Researcher: The target is SecB, a protein-export chaperone from Xanthomonas axonopodis pv. citri. Its surface mixes greasy side chains with polar and charged ones, so a binder has to cover the first kind without leaving the others short of partners.

The target sequence is: MSDEILNGAAAPADAAAGPAFTIEKIYVKDVSFESPNAPAVFNDANQPELQLNLNQKVQRLNDNAFEVVLAVTLTCTAGGKTAYVAEVQQAGVFGLVGLDPQAIDVLLGTQCPNILFPYVRTLVSDLIQAGGFPPFYLQPINFEALYAETLRQRQNEGTSLADSEPAGNA

The starting nanobody is: ELQLVESGGGLVQAGGSLTVSCAASGDIKRIILMGWSRQAPGKERELVAEIYKDGTIVYADTVKGRFTISRDNAKNTLYLQMNSLKPEDTAMYYCAAISRYDDEFNLHWGQGTQVTVSG

A model of the two together, with the target as the first chain:
Amino acid sequence: MSDEILNGAAAPADAAAGPAFTIEKIYVKDVSFESPNAPAVFNDANQPELQLNLNQKVQRLNDNAFEVVLAVTLTCTAGGKTAYVAEVQQAGVFGLVGLDPQAIDVLLGTQCPNILFPYVRTLVSDLIQAGGFPPFYLQPINFEALYAETLRQRQNEGTSLADSEPAGNA
Amino acid sequence: ELQLVESGGGLVQAGGSLTVSCAASGDIKRIILMGWSRQAPGKERELVAEIYKDGTIVYADTVKGRFTISRDNAKNTLYLQMNSLKPEDTAMYYCAAISRYDDEFNLHWGQGTQVTVSG
Repeated sequence: MSDEILNGAAAPADAAAGPAFTIEKIYVKDVSFESPNAPAVFNDANQPELQLNLNQKVQRLNDNAFEVVLAVTLTCTAGGKTAYVAEVQQAGVFGLVGLDPQAIDVLLGTQCPNILFPYVRTLVSDLIQAGGFPPFYLQPINFEALYAETLRQRQNEGTSLADSEPAGNA
Repeated sequence: ELQLVESGGGLVQAGGSLTVSCAASGDIKRIILMGWSRQAPGKERELVAEIYKDGTIVYADTVKGRFTISRDNAKNTLYLQMNSLKPEDTAMYYCAAISRYDDEFNLHWGQGTQVTVSG
């Protein structure tokens, strides 16, 4: 009598005792688009000028979780008049367990925005195209370099992303 | 608030050299990096070079060894010296700056200066 050979892969052993970085949720907190000078703006031959505001906010939700929001506002002007304004607030909840405060700060300032940025890039381009304008894709942002500059400025402030208070601090 | 004004673009023959400059004014003390981007016809805007507040410099691979970024802090002016120019360097060149206030980054571009390389 021969037994059937079971070729199912065993699940990996759970290593939950070690440090962990997890993506718990990714979501849009806010999105808006306006084109206050449409339809006349579609006939404007002036060179478009772009401005981007990028804001990163971090809020500790509890001992093991942080909300990171990457907020972007792209403003396009032509001939001194607004062609469009597109705003995206892209958020994620990240689990950070068993990591020291310096490692948490690095991940919040580099990995988290790197994870969120492609969502922002796509949504901004989609908004612009929906507005009837040629697509524009945000260039890659070197969040590691921005984080390094942030650390230099923190030498004057003593502030860390990892030290943000939990939400609902009563 | 922060204003960036490019100048120095023009027509140059292949193999030639050109310097573009960018005057920064307004809220310049918050700038954490400055740089140059370019956009060729029918292409996406791409990074060319960046210079950080501490003097660290980064170049795109396509311009490394040919282009030199520098900054005159007394004049608040950023320069891009472009040597050994090729027709594929033809683009609108944009000065860019990133400033930081608390947890906000402001990315600002100027209106650009056209560089055209013939040959």

Modeller: Every structure and binding effect here is computed, and none is measured. Residues are numbered sequentially along each chain, not by an antibody scheme. Each candidate is compared with the template, the best design so far. Initially that is the starting nanobody, which has no reliable predicted pose.

Researcher: Does the mutation R100E, in the binder's CDR3 loop, favour binding?

Modeller: It is predicted to do just as poorly as the template. Reversing the charge still gives no dependable pose, so there are no contacts to interpret.

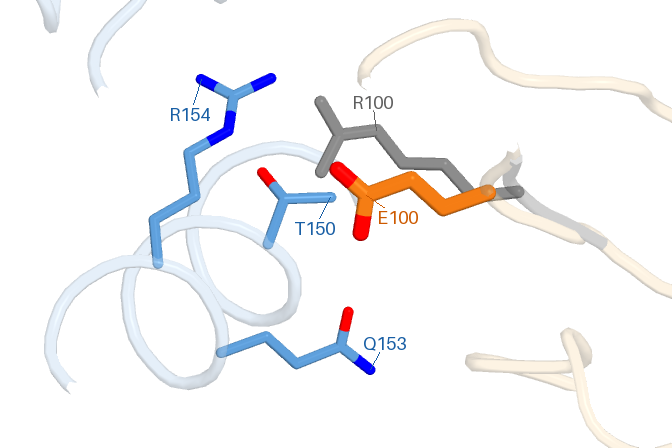
R100E near target T150, Q153 and R154, with the old side chain gray, the new one orange and target residues blue. Throughout, dashed lines are the polar contacts of just the one model drawn; a bond that most other predictions lack is treated as absent in the text.

Researcher: Does D103G, also in CDR3, strengthen the hold?

Modeller: No, predicted binding stays equally poor. Glycine removes a charge and loosens the backbone, but the binder's placement remains unresolved.

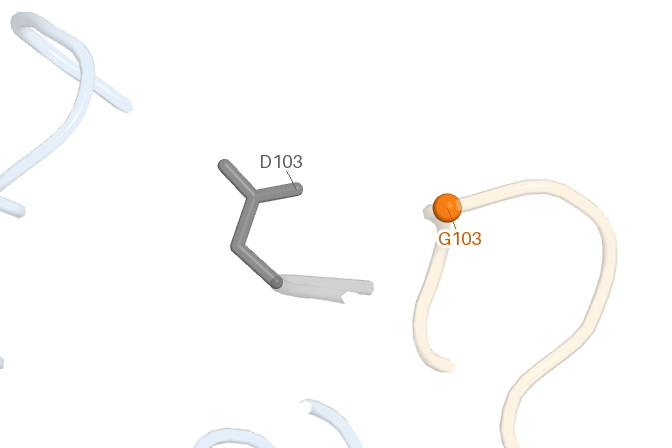
D103G, with the old binder laid onto the new pose and no target residue close enough to draw.

Researcher: With K53R in CDR2 and I98W in CDR3, would the complex be more or less stable?

Modeller: Far more stable, by prediction, and this becomes the template. A defined pose appears, with binder W98 against target L54, I141 and L146. Binder R53 forms a salt bridge with target E149, though near the like-charged R152. The broad indole plausibly bridges the hydrophobic faces of the target's strand and helix, but neither mutation can take the credit alone.

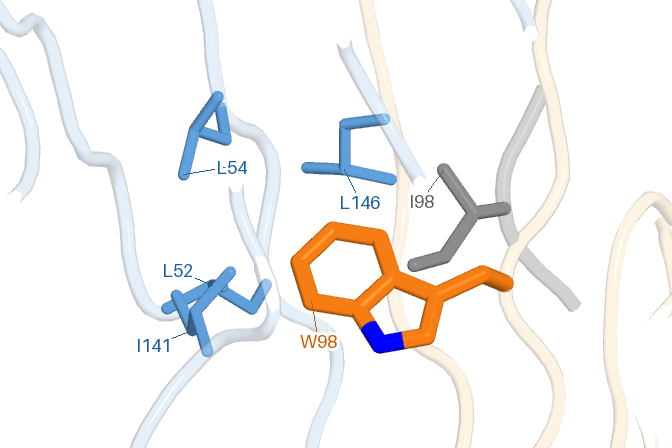
I98W with target L52, L54, I141 and L146.

Researcher: Do Y52N and R53D, both in CDR2, favour or disfavour binding?

Modeller: Neither, in the model, so the template stays. Binder position 52 loses its hydrogen bond to target N142 and now only grazes A145, while the aspartate gives up the bridge to target E149. Those contacts therefore seem dispensable.

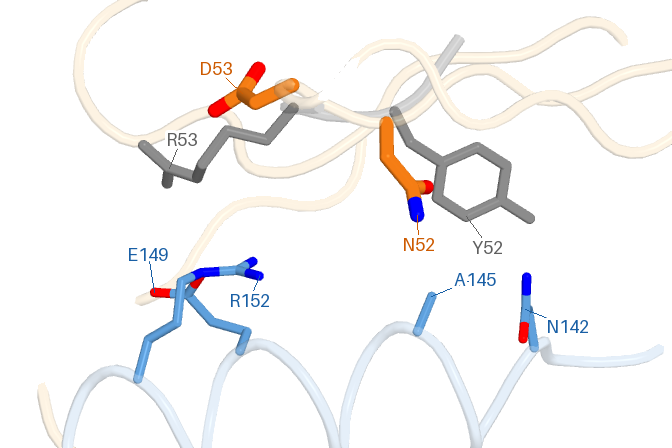
Y52N and R53D with target N142, A145, E149 and R152.

Researcher: Does F105S, in CDR3, tighten the binder's grip?

Modeller: No, predicted binding is probably weaker. Serine keeps the backbone hydrogen bond to target L54 and still touches L54 and L146, but loses the ring's contact with E149. Binder W98 also leaves both leucines, suggesting that the phenyl ring supports the neighbouring packing.

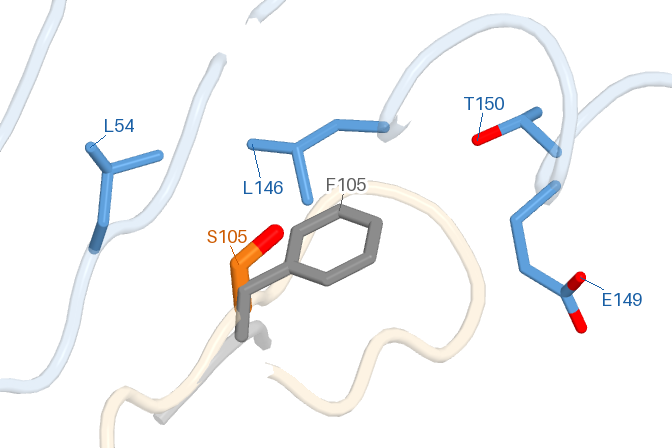
F105S with target L54, L146, E149 and T150.

Researcher: How stable would the complex be with E104T and F105W in CDR3?

Modeller: About equally stable, as computed, so neither is kept. Tryptophan reproduces phenylalanine's contacts with target L54, L146 and E149, so a larger ring appears to fit. Threonine hydrogen-bonds to target N55, whereas glutamate bonds to N53 and lies against both.

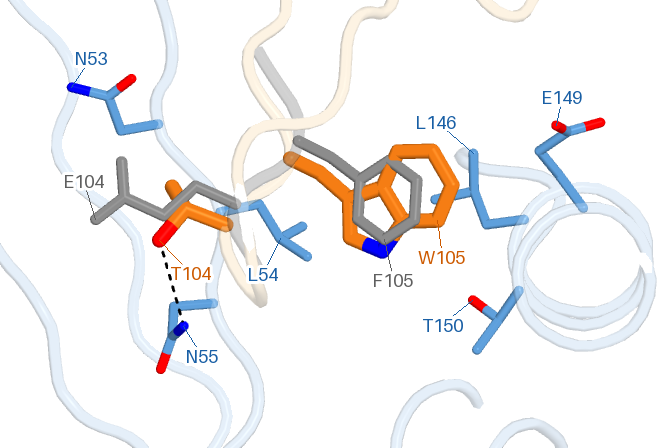
F105W and E104T with target N53, L54, N55, L146 and E149.

Researcher: Is binding favoured by R100L with F105Y?

Modeller: It is predicted to be neither helped nor harmed, and the template stands. Leucine trades arginine's hydrogen bond to target Q153 for packing against T150 and Q153. Tyrosine hydrogen-bonds to target T150 but no longer rests on E149.

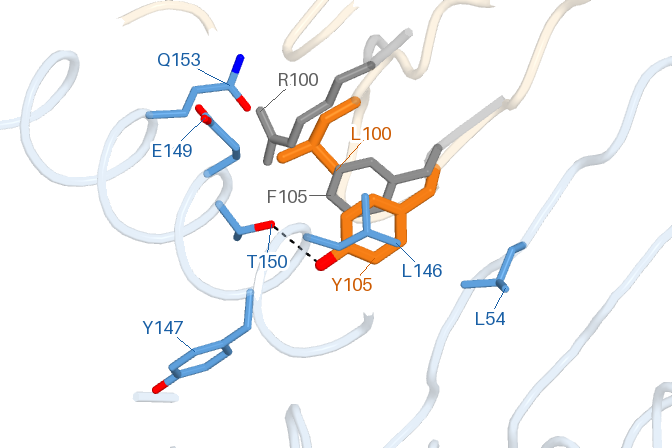
F105Y and R100L with target L54, L146, E149, T150 and Q153.

Researcher: Does F105Y alone strengthen binding?

Modeller: No, modelled binding gets weaker. The tyrosine again exchanges contact with target E149 for a bond to T150. Binder R53 loses its salt bridge, and binder W98 leaves target L54. The hydroxyl may pull the ring out of position, and R100L apparently offsets the cost in the previous candidate.

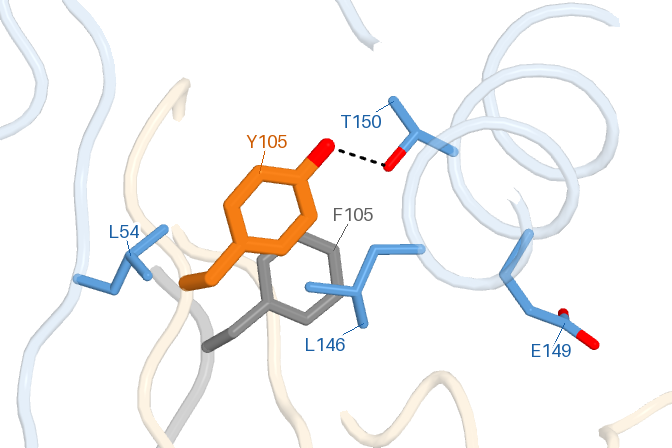
F105Y with target L54, L146, E149 and T150.

Researcher: Would Y52S and R53W make the complex more or less stable?

Modeller: Its expected stability is about the same, so the template is unchanged. Serine drops tyrosine's contacts with target N142 and A145. Tryptophan lies against target R152 instead of pairing with E149. Again, these CDR2 positions look tolerant.

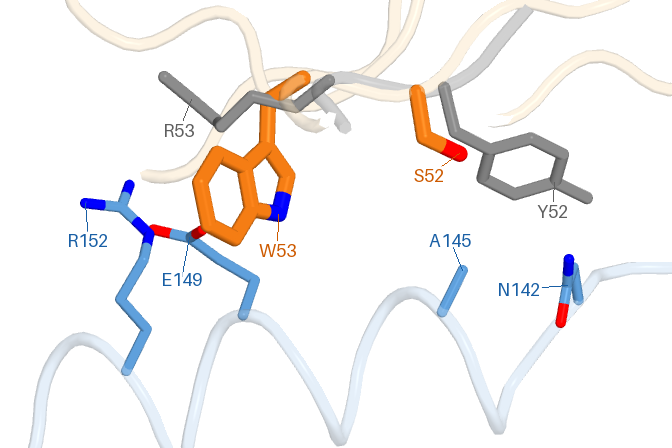
R53W and Y52S with target N142, A145, E149 and R152.

Researcher: Do D103Q and E104H work for or against binding?

Modeller: Neither, by prediction, and the pair is not adopted. Glutamine, like aspartate, only brushes target L54 and N55. Histidine preserves glutamate's hydrogen bond to target N53 and its packing against N53 and N55, so negative charge seems unnecessary here.

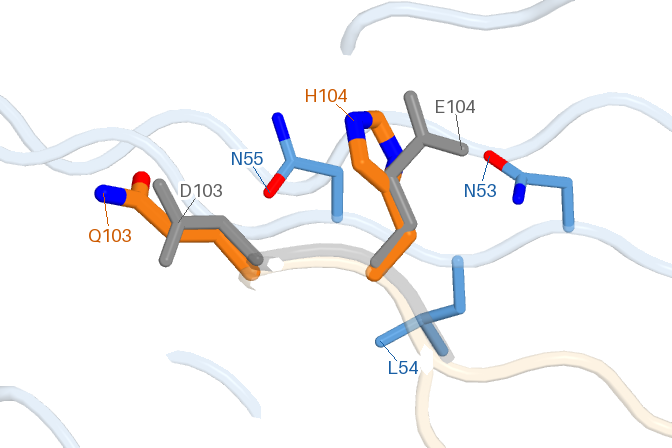
E104H and D103Q with target N53, L54 and N55.

Researcher: Do F105L and L107Y, both in CDR3, give a firmer hold?

Modeller: No, predicted binding is far weaker, with no trustworthy pose. In the template, binder F105 and L107 pair backbone to backbone with target L54 and L52, and their side chains cover those leucines. Reshaping both may disrupt that pairing, though the blame cannot be divided.

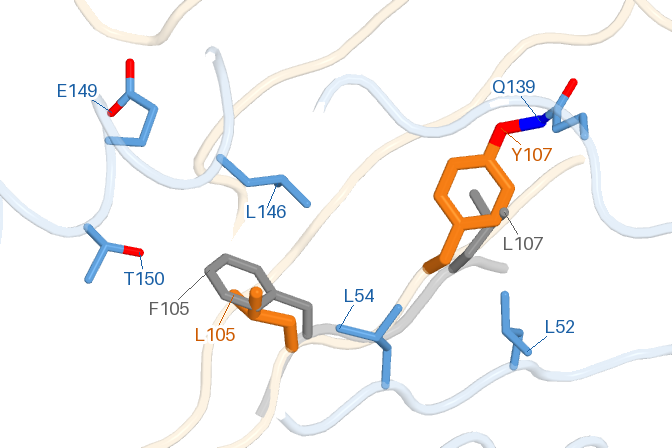
F105L and L107Y with target L52, L54, Q139, L146 and E149.

Researcher: If R53N and R100H went in, what would happen to stability?

Modeller: The modelled complex is probably less stable. Asparagine replaces the salt bridge to target E149 with hydrogen bonds, and histidine still bonds to target Q153 while touching T150. Further along, binder H108 and W109 lose target Q51 and L52, so gains on the helix may come at the strand's expense.

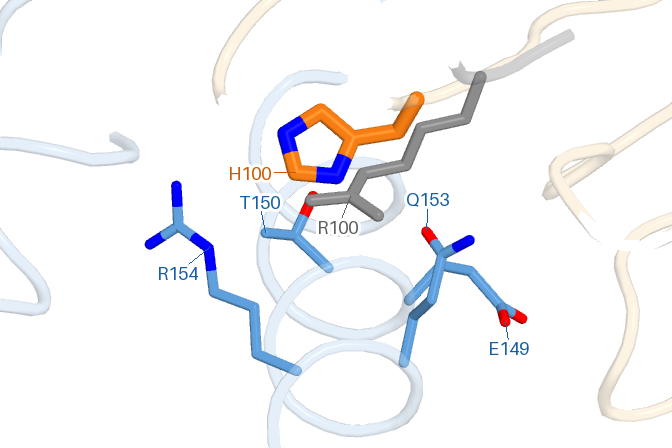
R100H with target E149, T150, Q153 and R154.

Researcher: Does I32V in CDR1, together with E104H, favour binding?

Modeller: It does in the prediction, and both enter the template. Valine touches target E149 as isoleucine does. Histidine stays against target N53 and N55, without glutamate's hydrogen bond. These contacts don't explain the gain, and neither mutation is isolated.

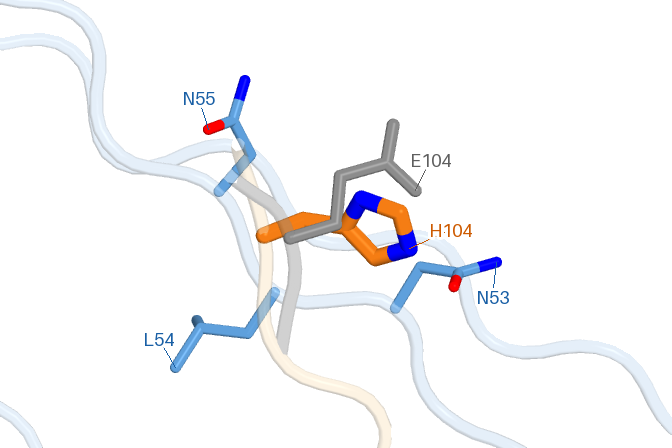
E104H with target N53, L54 and N55.

Researcher: Does H104D strengthen the hold on the target?

Modeller: No, computed binding stays roughly where it was, and histidine remains. Aspartate replaces packing against target N53 and N55 with a hydrogen bond to N55. Asparagines can both donate and accept hydrogen bonds, which may let them suit varied polar partners.

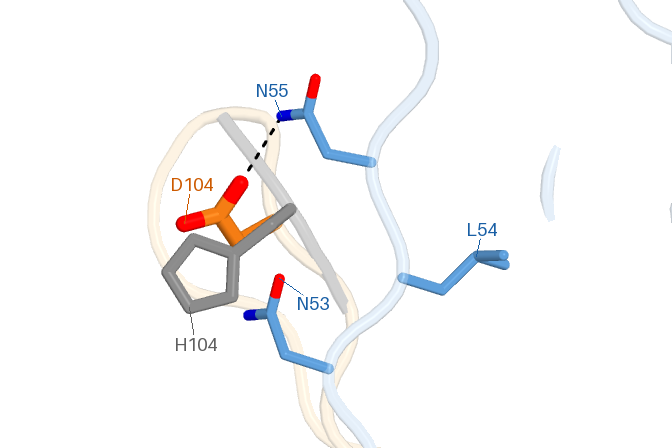
H104D with target N53, L54 and N55.

Researcher: Would F105M leave the complex more or less stable?

Modeller: Less stable, as modelled. Methionine retains the backbone bond to target L54 and contact with L146, and adds a bond to N53, but loses E149. The pose shifts, and binder Y52 loses its bond to target N142. A flexible chain may brace this spot less well than a flat ring.

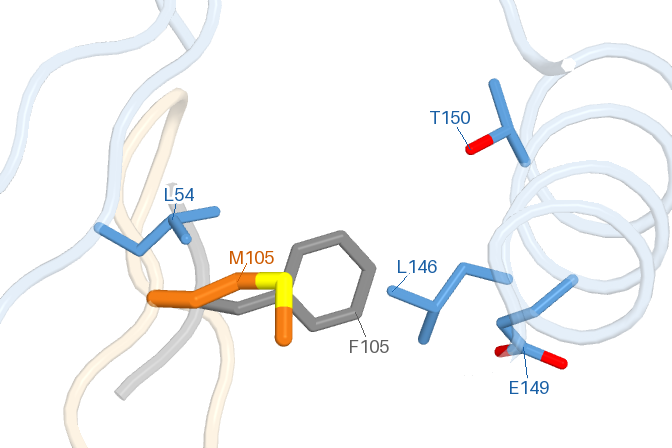
F105M with target L54, L146, E149 and T150.

Researcher: Do D103Y and N106F, in CDR3, favour or disfavour binding?

Modeller: They strongly disfavour predicted binding, leaving no reliable pose. In the template, binder D103 hardly reaches target N55, while binder N106 hydrogen-bonds to target N53. Phenylalanine cannot make that side-chain bond, and the rings may crowd the strand, but either mutation could be responsible.

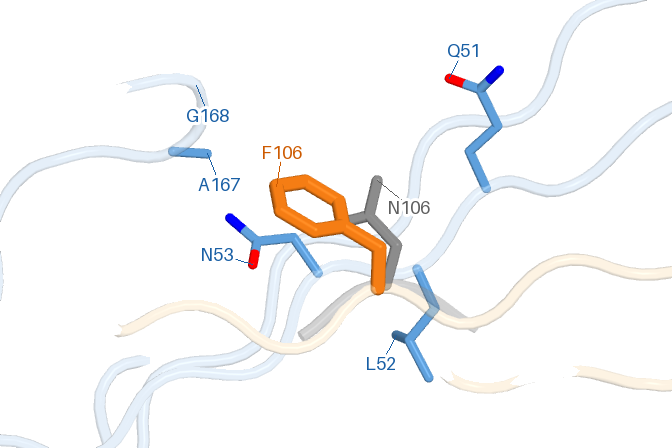
N106F with target Q51, L52, N53, A167 and G168.

Researcher: Does L33Y, in CDR1, strengthen binding?

Modeller: Yes, it is predicted to, and it joins the template. Leucine only skims target A145 and L146. Tyrosine settles against both and against N142, and hydrogen-bonds to the N142 backbone. Its longer reach appears to fill space beside the helix while giving its hydroxyl a partner.

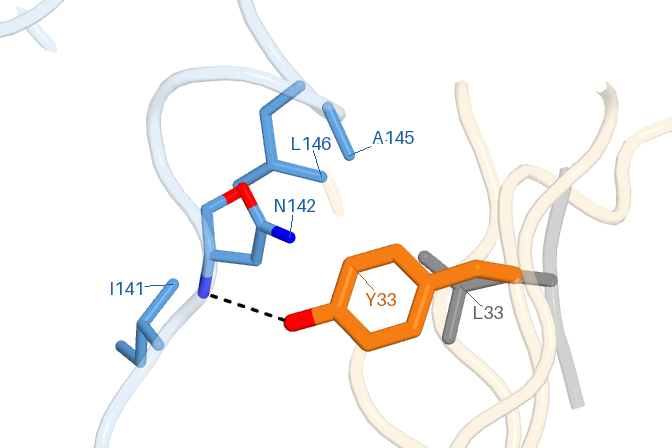
L33Y with target I141, N142, A145 and L146.

Researcher: With F105K, would the complex gain or lose stability?

Modeller: It is computed to be far less stable, with no credible placement. Phenylalanine lies against target L146 and E149 and bonds to the L54 backbone. Burying a charge beside those leucines probably costs more than any attraction to target E149 could repay.

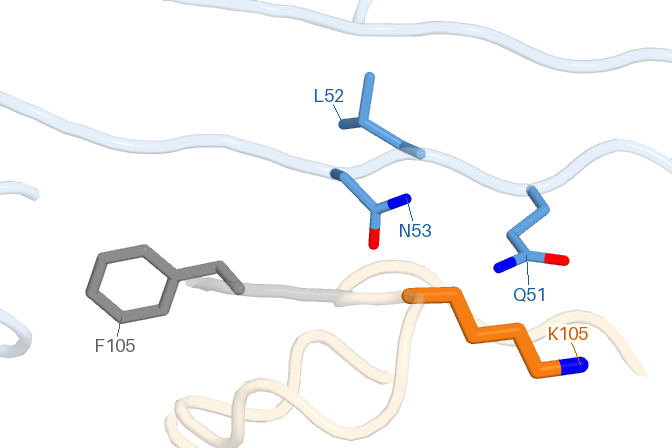
F105K with target Q51, L52 and N53, the old binder laid onto the new pose.

Researcher: Does H104T favour or disfavour binding?

Modeller: Neither, by prediction, so histidine stays. Threonine gives up the hydrogen bond to target N53 and makes only glancing contact with N53, L54 and N55. This side chain seems to contribute little.

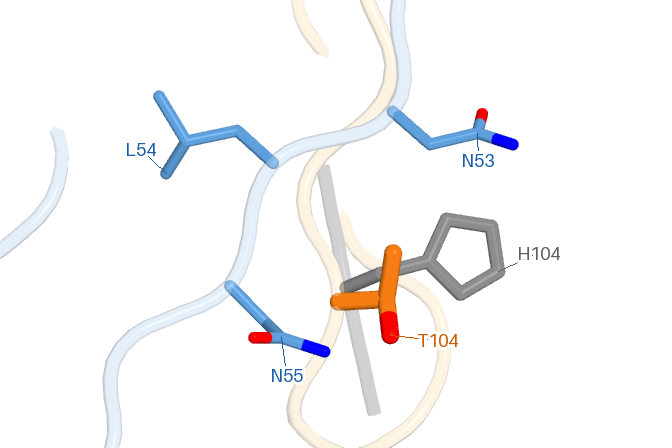
H104T with target N53, L54 and N55.

Researcher: Which design comes out best overall?

Modeller: The one carrying I32V, L33Y, K53R, I98W and E104H. It is predicted to bind far better than the start, with a confidently modelled interface.

Its sequence is: ELQLVESGGGLVQAGGSLTVSCAASGDIKRIVYMGWSRQAPGKERELVAEIYRDGTIVYADTVKGRFTISRDNAKNTLYLQMNSLKPEDTAMYYCAAWSRYDDHFNLHWGQGTQVTVSG

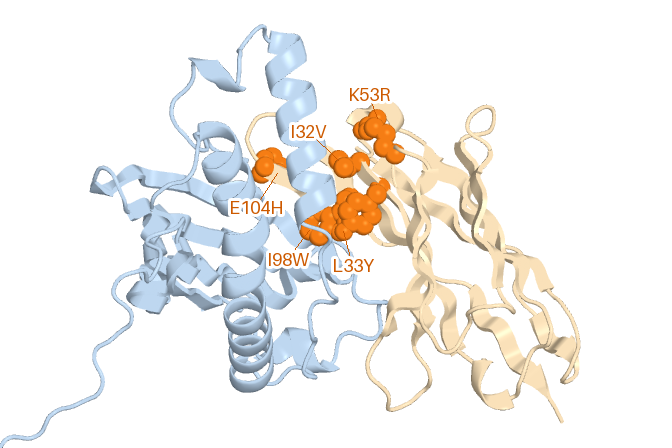
The whole final complex, with the target pale blue, the binder pale orange and side chains that differ from the start as orange spheres.

Researcher: So what does this target want from a binder?

Modeller: The predictions favour a CDR3 that pairs with the target's strand and covers the adjoining leucines. Binder F105 and L107 supply backbone bonds to target L54 and L52. Binder W98 spans target L52, L54, I141 and L146, and framework W109 extends the cover to target L50 and F136. On the helix side, they favour tyrosine at binder position 33, for both packing and a hydrogen bond. Framework E44 also forms a salt bridge with target R121, though no mutation tests its worth.

Binder position 105 does best with a largely nonpolar aromatic ring: phenylalanine, or perhaps tryptophan. Lysine, methionine, tyrosine on its own and probably serine are best avoided there, as are the pairs F105L with L107Y and D103Y with N106F. Binder positions 52 and 53 look more forgiving, and 104 accepts various polar side chains. Extra hydrogen bonds alone do not ensure better predicted binding, so the aromatic packing and strand pairing are the features to preserve first.